Designing a minibinder against an HTH LytTR-type domain-containing protein from Spirosoma

Target, the HTH LytTR-type domain-containing protein: MKRLPGKRGEHHYDPQQVLYLTGHINYSFLHLLNGEVVMSCRTLKWFEDQWPQFLRVHKKVLINQTYIASCKPAGNSTDTNYITMINDTSFEIARRRVPGVLNLLAQLELMSA
Starting design, a 72-residue minibinder and the first parent sequence: NNYRKKYEKAFEEVIEKFNRVAKRKGLSIDQMESFMELMEKVIEEAGKNGASEKAVLREMEKELRKFVRKVQ

Structure prediction before any mutation:
Amino acid sequence: MKRLPGKRGEHHYDPQQVLYLTGHINYSFLHLLNGEVVMSCRTLKWFEDQWPQFLRVHKKVLINQTYIASCKPAGNSTDTNYITMINDTSFEIARRRVPGVLNLLAQLELMSA
Amino acid sequence: NNYRKKYEKAFEEVIEKFNRVAKRKGLSIDQMESFMELMEKVIEEAGKNGASEKAVLREMEKELRKFVRKVQ
């Protein structure tokens, strides 16, 4: 399928310019690398389906894995896992998503002793 | 709801205008959320009344101007 439009809209944003998205029931915010925040009438699921480099860490949070700075894994089952972006923003990782997120991060870092 | 799809073009157009205002005035996330809630109400009322998309766009632009005055 070929698209040659100069059409405007939220799906014209370059995903490489997006640091993370936060979502609500019927809309979302794109948080850009340059500090701008852009409102979209689309949900996080819509962006998640189109942008494979983005990782769903919370029902309300979709992050660009390229810009992850660190992850603070919980020491036990009652502690909260957090992931921190390069701009120092931190997000809680939803408990049920933790195994998948940590496994992906380990693979990207090429686990070393 | 199906009403959002019926008025999708008007909604996208006003959101583009809103984003420019939000950047220029440095609106907070809470203020942006308030505007979105207002737009959802406009869409619901328009759907119930069978309003045209052009009429919805005019109403949304009217509400945008009112919103900008309130946040100054």
Every structure and every binding effect described here is a computer prediction, not a laboratory measurement.

1. Is the Glu40 to Lys mutant predicted to bind worse than the parent sequence? Glu40 sits on the binder's helix 2 and only grazes Asn26 and Tyr27 of the target.
Result: No, the two are predicted to be comparable, so the parent sequence stays as it is. Lys40 still has slight contact with target Asn26 and loses Tyr27. The contact is marginal before and after, which probably leaves the reversed charge little to act on.

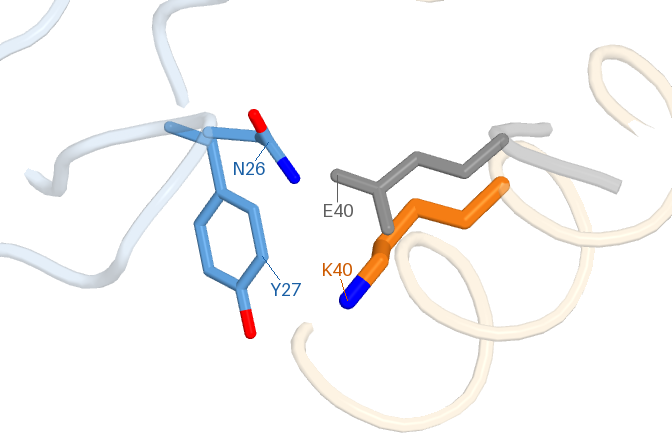
Close-up of Glu40 to Lys, with the old side chain in gray, the new one in orange and target residues Asn26 and Tyr27 in blue. These views use one predicted model apiece and draw its polar contacts as dashes; the text counts only contacts that most of the models share.

2. Does the Arg4 to Tyr mutant show enhanced predicted affinity over the parent sequence? Arg4 lies in the loop before the binder's helix 1. Its side chain hydrogen-bonds to the backbone of target Asn26 and Cys41 and also rests against Asn26.
Result: Yes, enhanced, and Tyr4 joins the parent sequence. Tyr4 keeps its place against target Asn26 but makes neither hydrogen bond. The contacts alone do not explain the gain; one possibility is that an uncharged aromatic ring is easier to bury than a charged side chain.

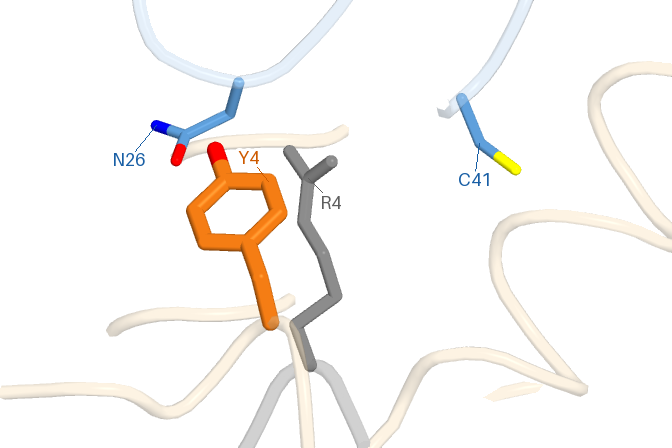
Close-up of Arg4 to Tyr, with target residues Asn26 and Cys41.

3. In what direction, if any, would Glu8 to Ala, Glu33 to Val and Glu40 to Trp together move predicted binding? On helix 1, Glu8 forms a salt bridge with target Arg42. On helix 2, Glu33 hydrogen-bonds to target His24 and lies against His24 and Phe29, while Glu40 grazes Asn26 and Tyr27.
Result: No clear direction; predicted binding stays put, and so does the parent sequence. Ala8 has no lasting contact, Val33 keeps only target Phe29, and Trp40 settles against Asn26. The binder's Tyr4 shifts from Asn26 to Cys41. The new Trp contact may offset the lost polar ones, but the mutations are not separated here.

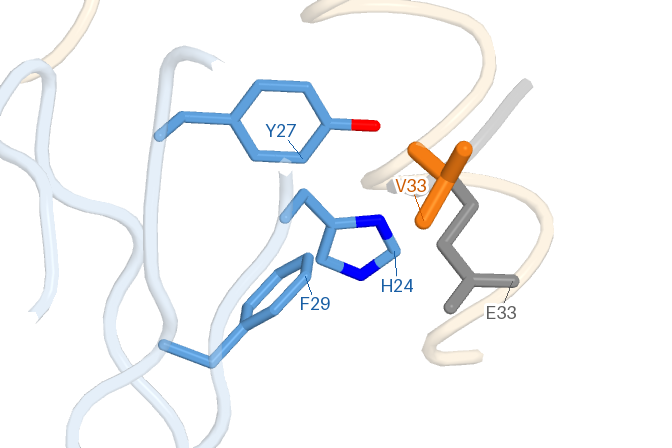
Close-up of Glu33 to Val, with target residues His24, Tyr27 and Phe29.

4. Is the mutant with Lys9 to Met, Glu16 to Lys, Lys23 to Arg and Met32 to Val worth pursuing for predicted binding? On helix 1, Lys9 grazes target Leu4, Glu16 rests on Gly9, and Lys23 lies against Glu36 and forms a salt bridge with it. On helix 2, Met32 covers target Phe29, Val37 and Met39.
Result: No, it is predicted to bind far worse, and the parent sequence stands. Met9 now meets target Arg3, Lys16 stays on Gly9, Arg23 touches Glu36 without the salt bridge, and Val32 loses Val37. Elsewhere Phe11, Met36 and Glu40 gain contacts, while Glu33 loses His24. The shorter Val32 may fill the hydrophobic patch less well, though no single mutation can be blamed.

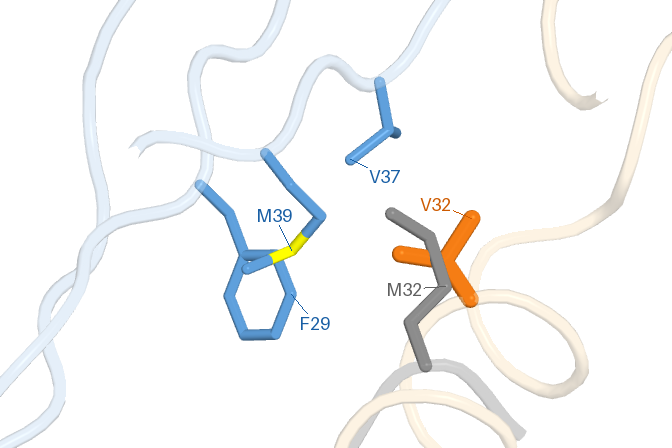
Close-up of Met32 to Val, with target residues Phe29, Val37 and Met39.

5. Is predicted binding to the target worse or better with Lys23 to Arg alone? In the parent sequence, Lys23 rests on target Glu36 and pairs with its charge.
Result: Neither; it is about unchanged, and the parent sequence keeps Lys23. Arg23 holds both the contact and the salt bridge, although the binder's Asn19 lets go of target Val38. Both side chains are positively charged, which probably makes them interchangeable beside an acidic residue. On its own, then, this mutation does not account for the drop in trial 4.

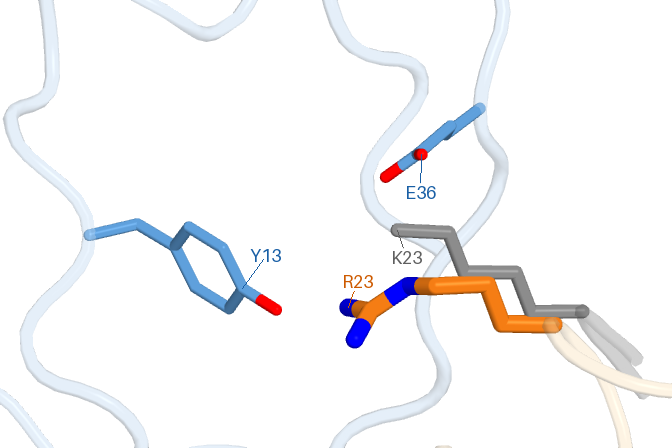
Close-up of Lys23 to Arg, with target residues Tyr13 and Glu36.

6. How do Phe18 to Leu, Glu33 to Tyr and Glu40 to Phe together change predicted affinity for the target? Phe18, on helix 1, sits on target Met39. Glu33 hydrogen-bonds to His24 and lies against His24 and Phe29, and Glu40 grazes Asn26 and Tyr27.
Result: They probably lower it, and by a large amount, so the parent sequence is kept. Leu18 still meets target Met39, Tyr33 swaps His24 for Tyr27 while keeping Phe29, and Phe40 rests on Asn26 and Tyr27. The binder's Lys23 and Met32 each lose a contact. These changes look too modest to explain so large a drop, and the mutations are not separated.

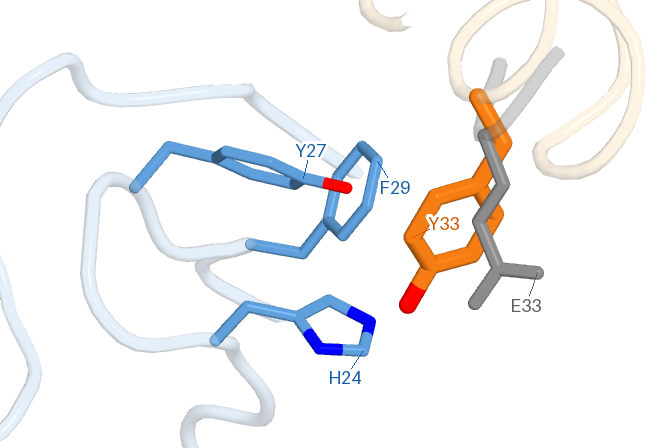
Close-up of Glu33 to Tyr, with target residues His24, Tyr27 and Phe29.

7. Is the mutant with Tyr4 to Gln, Glu8 to Trp, Asn19 to Val and Lys23 to Tyr predicted to bind worse than the parent sequence? Tyr4 rests on target Asn26, Glu8 pairs with Arg42, and Lys23 pairs with Glu36. Asn19, on helix 1, lies against target Val38 and Met39, and its side chain hydrogen-bonds to the backbone of Met39.
Result: Yes, far worse, and the parent sequence is unchanged. The model gives no reliable placement for this mutant, so its new contacts cannot be read. A likely contributor is lost polar pairing, since Val19 cannot hydrogen-bond through its side chain and Tyr23 lacks the positive charge.

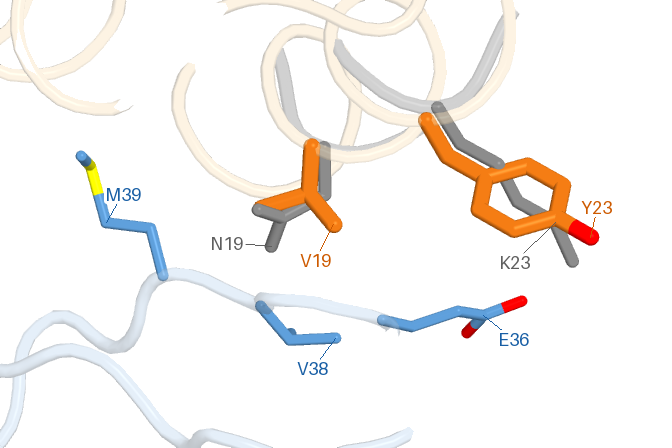
Close-up of Asn19 to Val and Lys23 to Tyr, with the mutant laid onto the earlier design's pose and target residues Glu36, Val38 and Met39.

8. Does the mutant with Tyr3 to Ala, Glu16 to Pro, Glu40 to Asp and Ile43 to Met show enhanced predicted affinity? Tyr3 and Ile43 have no lasting contact with the target. Glu16 rests on target Gly9, and Glu40 grazes Asn26 and Tyr27.
Result: No, diminished, and the parent sequence remains. Pro16 leaves target Gly9, Asp40 only grazes Tyr27, and positions 3 and 43 still touch nothing. The binder's Phe11 gains Met39, but Glu8 loses its salt bridge and Met32 loses Met39. Proline commonly disrupts helices, so Pro16 is a plausible culprit, though not an isolated one.

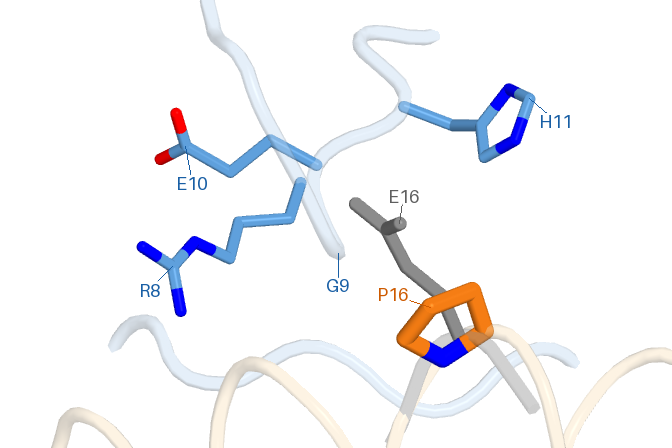
Close-up of Glu16 to Pro, with target residues Arg8, Gly9, Glu10 and His11.

9. In what direction, if any, would Ile15 to Val, Phe18 to Val, Lys25 to His and Glu40 to Asp together move predicted binding? Ile15 and Phe18 both sit on target Met39. Lys25, also on helix 1, has no lasting contact, and Glu40 grazes Asn26 and Tyr27.
Result: Upward, and all four mutations enter the parent sequence. Val15 now touches target Met39, Ser40 and Cys41, Val18 stays on Met39, His25 contacts nothing, and Asp40 grazes Asn26. The binder's Phe11 gains Tyr27, while Asn19, Lys23 and Met32 each give up a contact. The smaller valines may fit this surface more closely, but the credit belongs to the group.

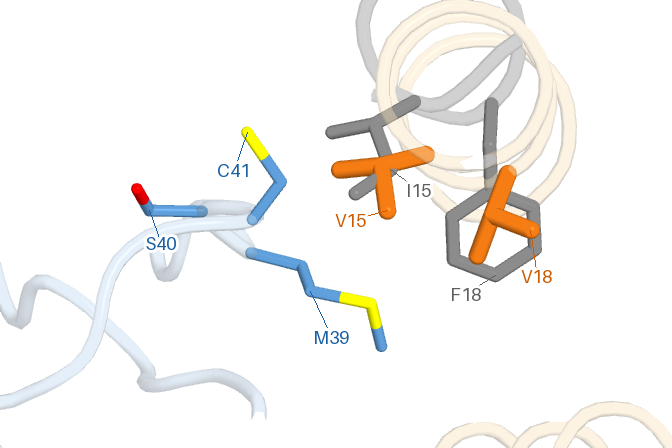
Close-up of Ile15 to Val and Phe18 to Val, with target residues Met39, Ser40 and Cys41.

10. Is the mutant with Glu8 to Asp, Phe11 to Leu and Lys23 to Glu worth pursuing for predicted binding? Glu8 pairs with target Arg42, Phe11 lies on Tyr27 and Cys41, and Lys23 pairs with Glu36.
Result: No, it is predicted to bind far worse, and the parent sequence holds. Asp8 makes no lasting contact, Leu11 keeps only target Cys41, and Glu23 faces the like charge of Glu36. The binder's Met32 loses Met39, and Glu33 loses His24. Repulsion at position 23 probably contributes, alongside the other losses.

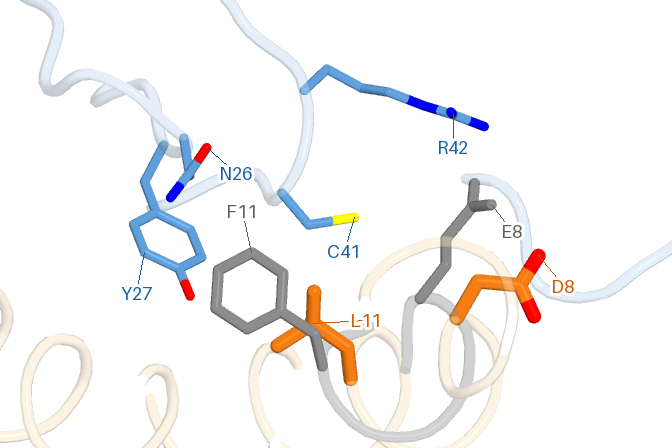
Close-up of Phe11 to Leu and Glu8 to Asp, with target residues Asn26, Tyr27, Cys41 and Arg42.

11. Is predicted binding worse or better with Val15 to Asp, Ile29 to Val and Met36 to Asn? Val15 covers target Met39, Ser40 and Cys41. On helix 2, Ile29 rests on Phe29 and Val37, and Met36 on Tyr27 and Met39.
Result: Worse, by a wide margin, and the parent sequence stays. No dependable placement emerges, so the new contacts are unknown. Asp15 and Asn36 put polar groups where hydrophobic ones sat, which is probably costly.

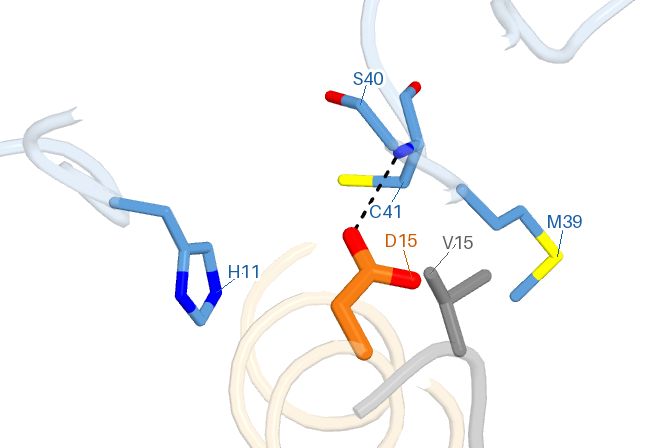
Close-up of Val15 to Asp, with target residues His11, Met39, Ser40 and Cys41.

12. How does Tyr4 to Arg, alone, change predicted affinity for the target? Tyr4 rests on target Asn26.
Result: It probably lowers it, so the parent sequence keeps Tyr4. Arg4 stays against target Asn26 and adds a hydrogen bond to its backbone. That bond evidently does not pay for the change in the model; the cost of burying a charge is one possible reason. The result agrees with trial 2, seen from the other side.

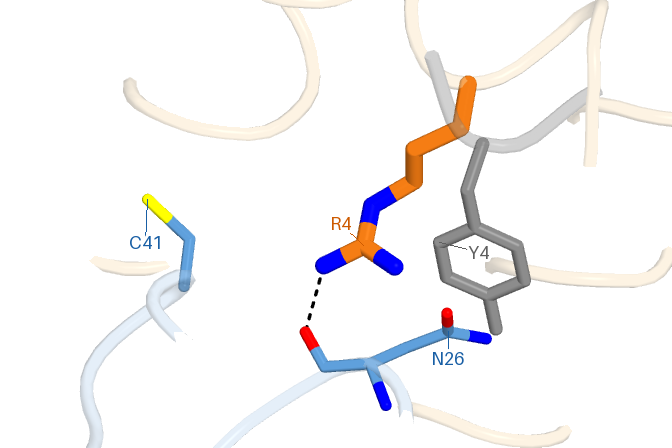
Close-up of Tyr4 to Arg, with target residues Asn26 and Cys41.

13. Is the mutant with Tyr4 to Arg, Glu12 to Tyr, Val18 to Tyr and Glu33 to Asn predicted to bind worse than the parent sequence? Tyr4 rests on target Asn26, Glu12 (helix 1) on Cys41, and Val18 on Met39. Glu33 hydrogen-bonds to His24 and lies against His24 and Phe29.
Result: Yes, far worse, and the parent sequence is retained. Again the placement is too uncertain to read contacts. Arg4 is already unfavorable alone, and the much bulkier Tyr18 may not fit where Val18 did.

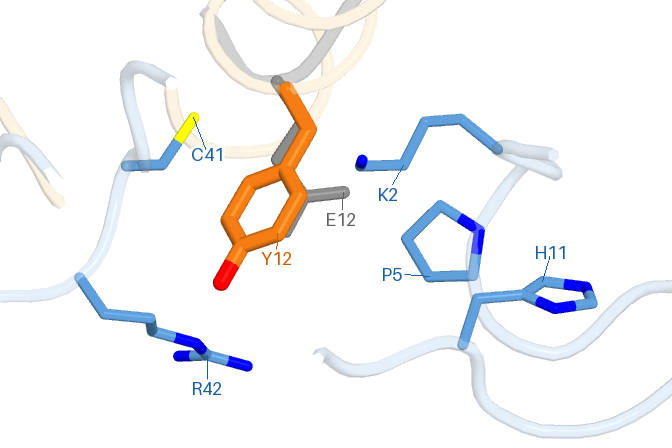
Close-up of Glu12 to Tyr, with target residues Lys2, Pro5, His11, Cys41 and Arg42.

14. Does the mutant with Tyr4 to Leu, Glu8 to Asp and Glu33 to Tyr show enhanced predicted affinity? Tyr4 rests on target Asn26, Glu8 pairs with Arg42, and Glu33 bonds to His24 while touching His24 and Phe29.
Result: No, it is strongly diminished, and the parent sequence stays. Leu4 and Asp8 have no lasting contact, whereas Tyr33 keeps the His24 hydrogen bond and adds target Tyr27. The binder's Asn19 gains Val38, but Glu12, Val15 and Met32 each lose a contact. Richer contact at position 33 does not rescue the mutant; the shorter side chains at 4 and 8 may simply fall short.

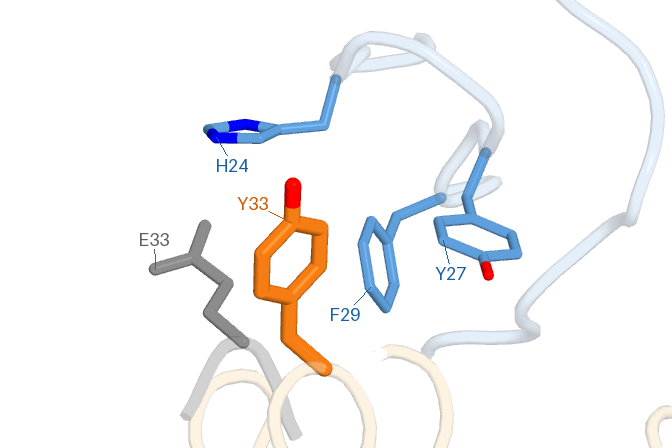
Close-up of Glu33 to Tyr, with target residues His24, Tyr27 and Phe29.

15. In what direction, if any, would Ser34 to Glu, Met36 to Ala and Met39 to Ile together move predicted binding? All three are on the binder's helix 2. Ser34 and Met39 have no lasting contact, while Met36 rests on target Tyr27 and Met39.
Result: Upward, and all three mutations join the parent sequence. Ala36 keeps both target contacts, and Glu34 and Ile39 still touch nothing. Around them, the binder's Asn2 hydrogen-bonds to Asn26, Tyr4 gains Tyr27 and Phe11 gains Met39, while Val15 loses Ser40 and Glu33 loses His24. The smaller Ala36 may leave room for neighboring contacts, though the trial does not isolate it.

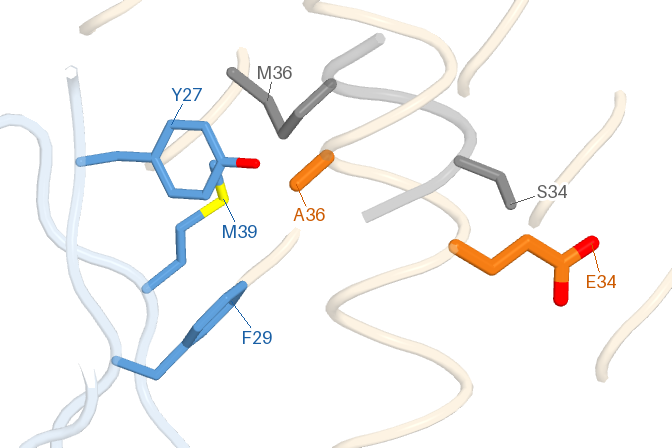
Close-up of Met36 to Ala and Ser34 to Glu, with target residues Tyr27, Phe29 and Met39.

16. Is the Glu16 to Arg mutant worth pursuing for predicted binding? In the current parent sequence, Glu16 forms a salt bridge with target Arg3.
Result: Not for binding; it is about unchanged, and the parent sequence keeps Glu16. Arg16 turns to target Glu10 instead, resting on it and forming a salt bridge. With both charges nearby on the target, either sign probably finds a partner.

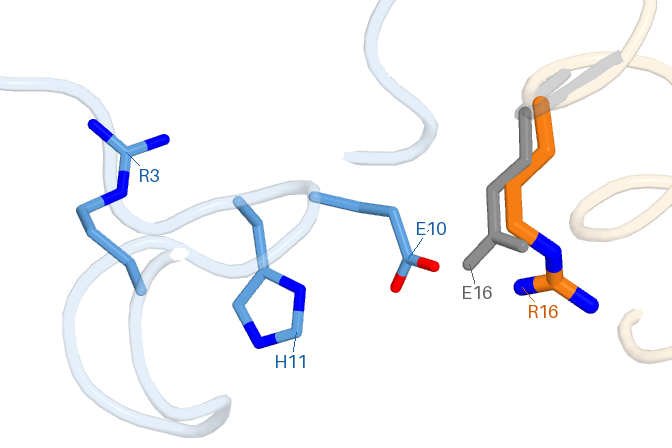
Close-up of Glu16 to Arg, with target residues Arg3, Glu10 and His11.

The best design overall is the parent sequence from trial 15, predicted to bind far better than the starting design: NNYYKKYEKAFEEVVEKVNRVAKRHGLSIDQMEEFAELIDKVIEEAGKNGASEKAVLREMEKELRKFVRKVQ

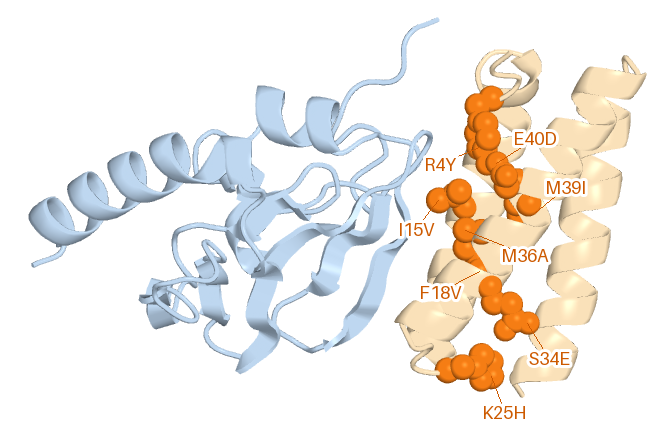
The whole final complex, with the target in pale blue, the binder in pale orange and the side chains that differ from the start as orange spheres.

What this target wants from a binder

The predictions favor a largely hydrophobic face across target Tyr27, Phe29, Val37, Met39 and Cys41. On the binder's helix 1, Phe11 and a compact Val15 serve it; on helix 2, Ile29, Met32 and a small Ala36 do. Replacements at these positions that shorten Phe11 or Met32, or put polar groups at 15 and 36, appear only in mutants that fare far worse, always in company.

Position 4 has the clearest evidence: Tyr is favored over Arg in both single-mutation comparisons. Asn19 suits the exposed backbone at target Met39, and its one replacement, Val, belongs to a failed group. Near target Glu36, a positive charge at position 23 is the safe choice, with Lys and Arg equivalent, although this residue is not among the final model's listed contacts.

Position 16 accepts Glu or Arg, but proline there is a risk. Position 40 tolerates Lys and matters little. Position 33 is less settled: Val is tolerated in one group, while Tyr and Asn occur only in groups that do badly. Above all, the predictions advise against like charges facing each other, buried charge, and extra bulk added for the sake of contact alone.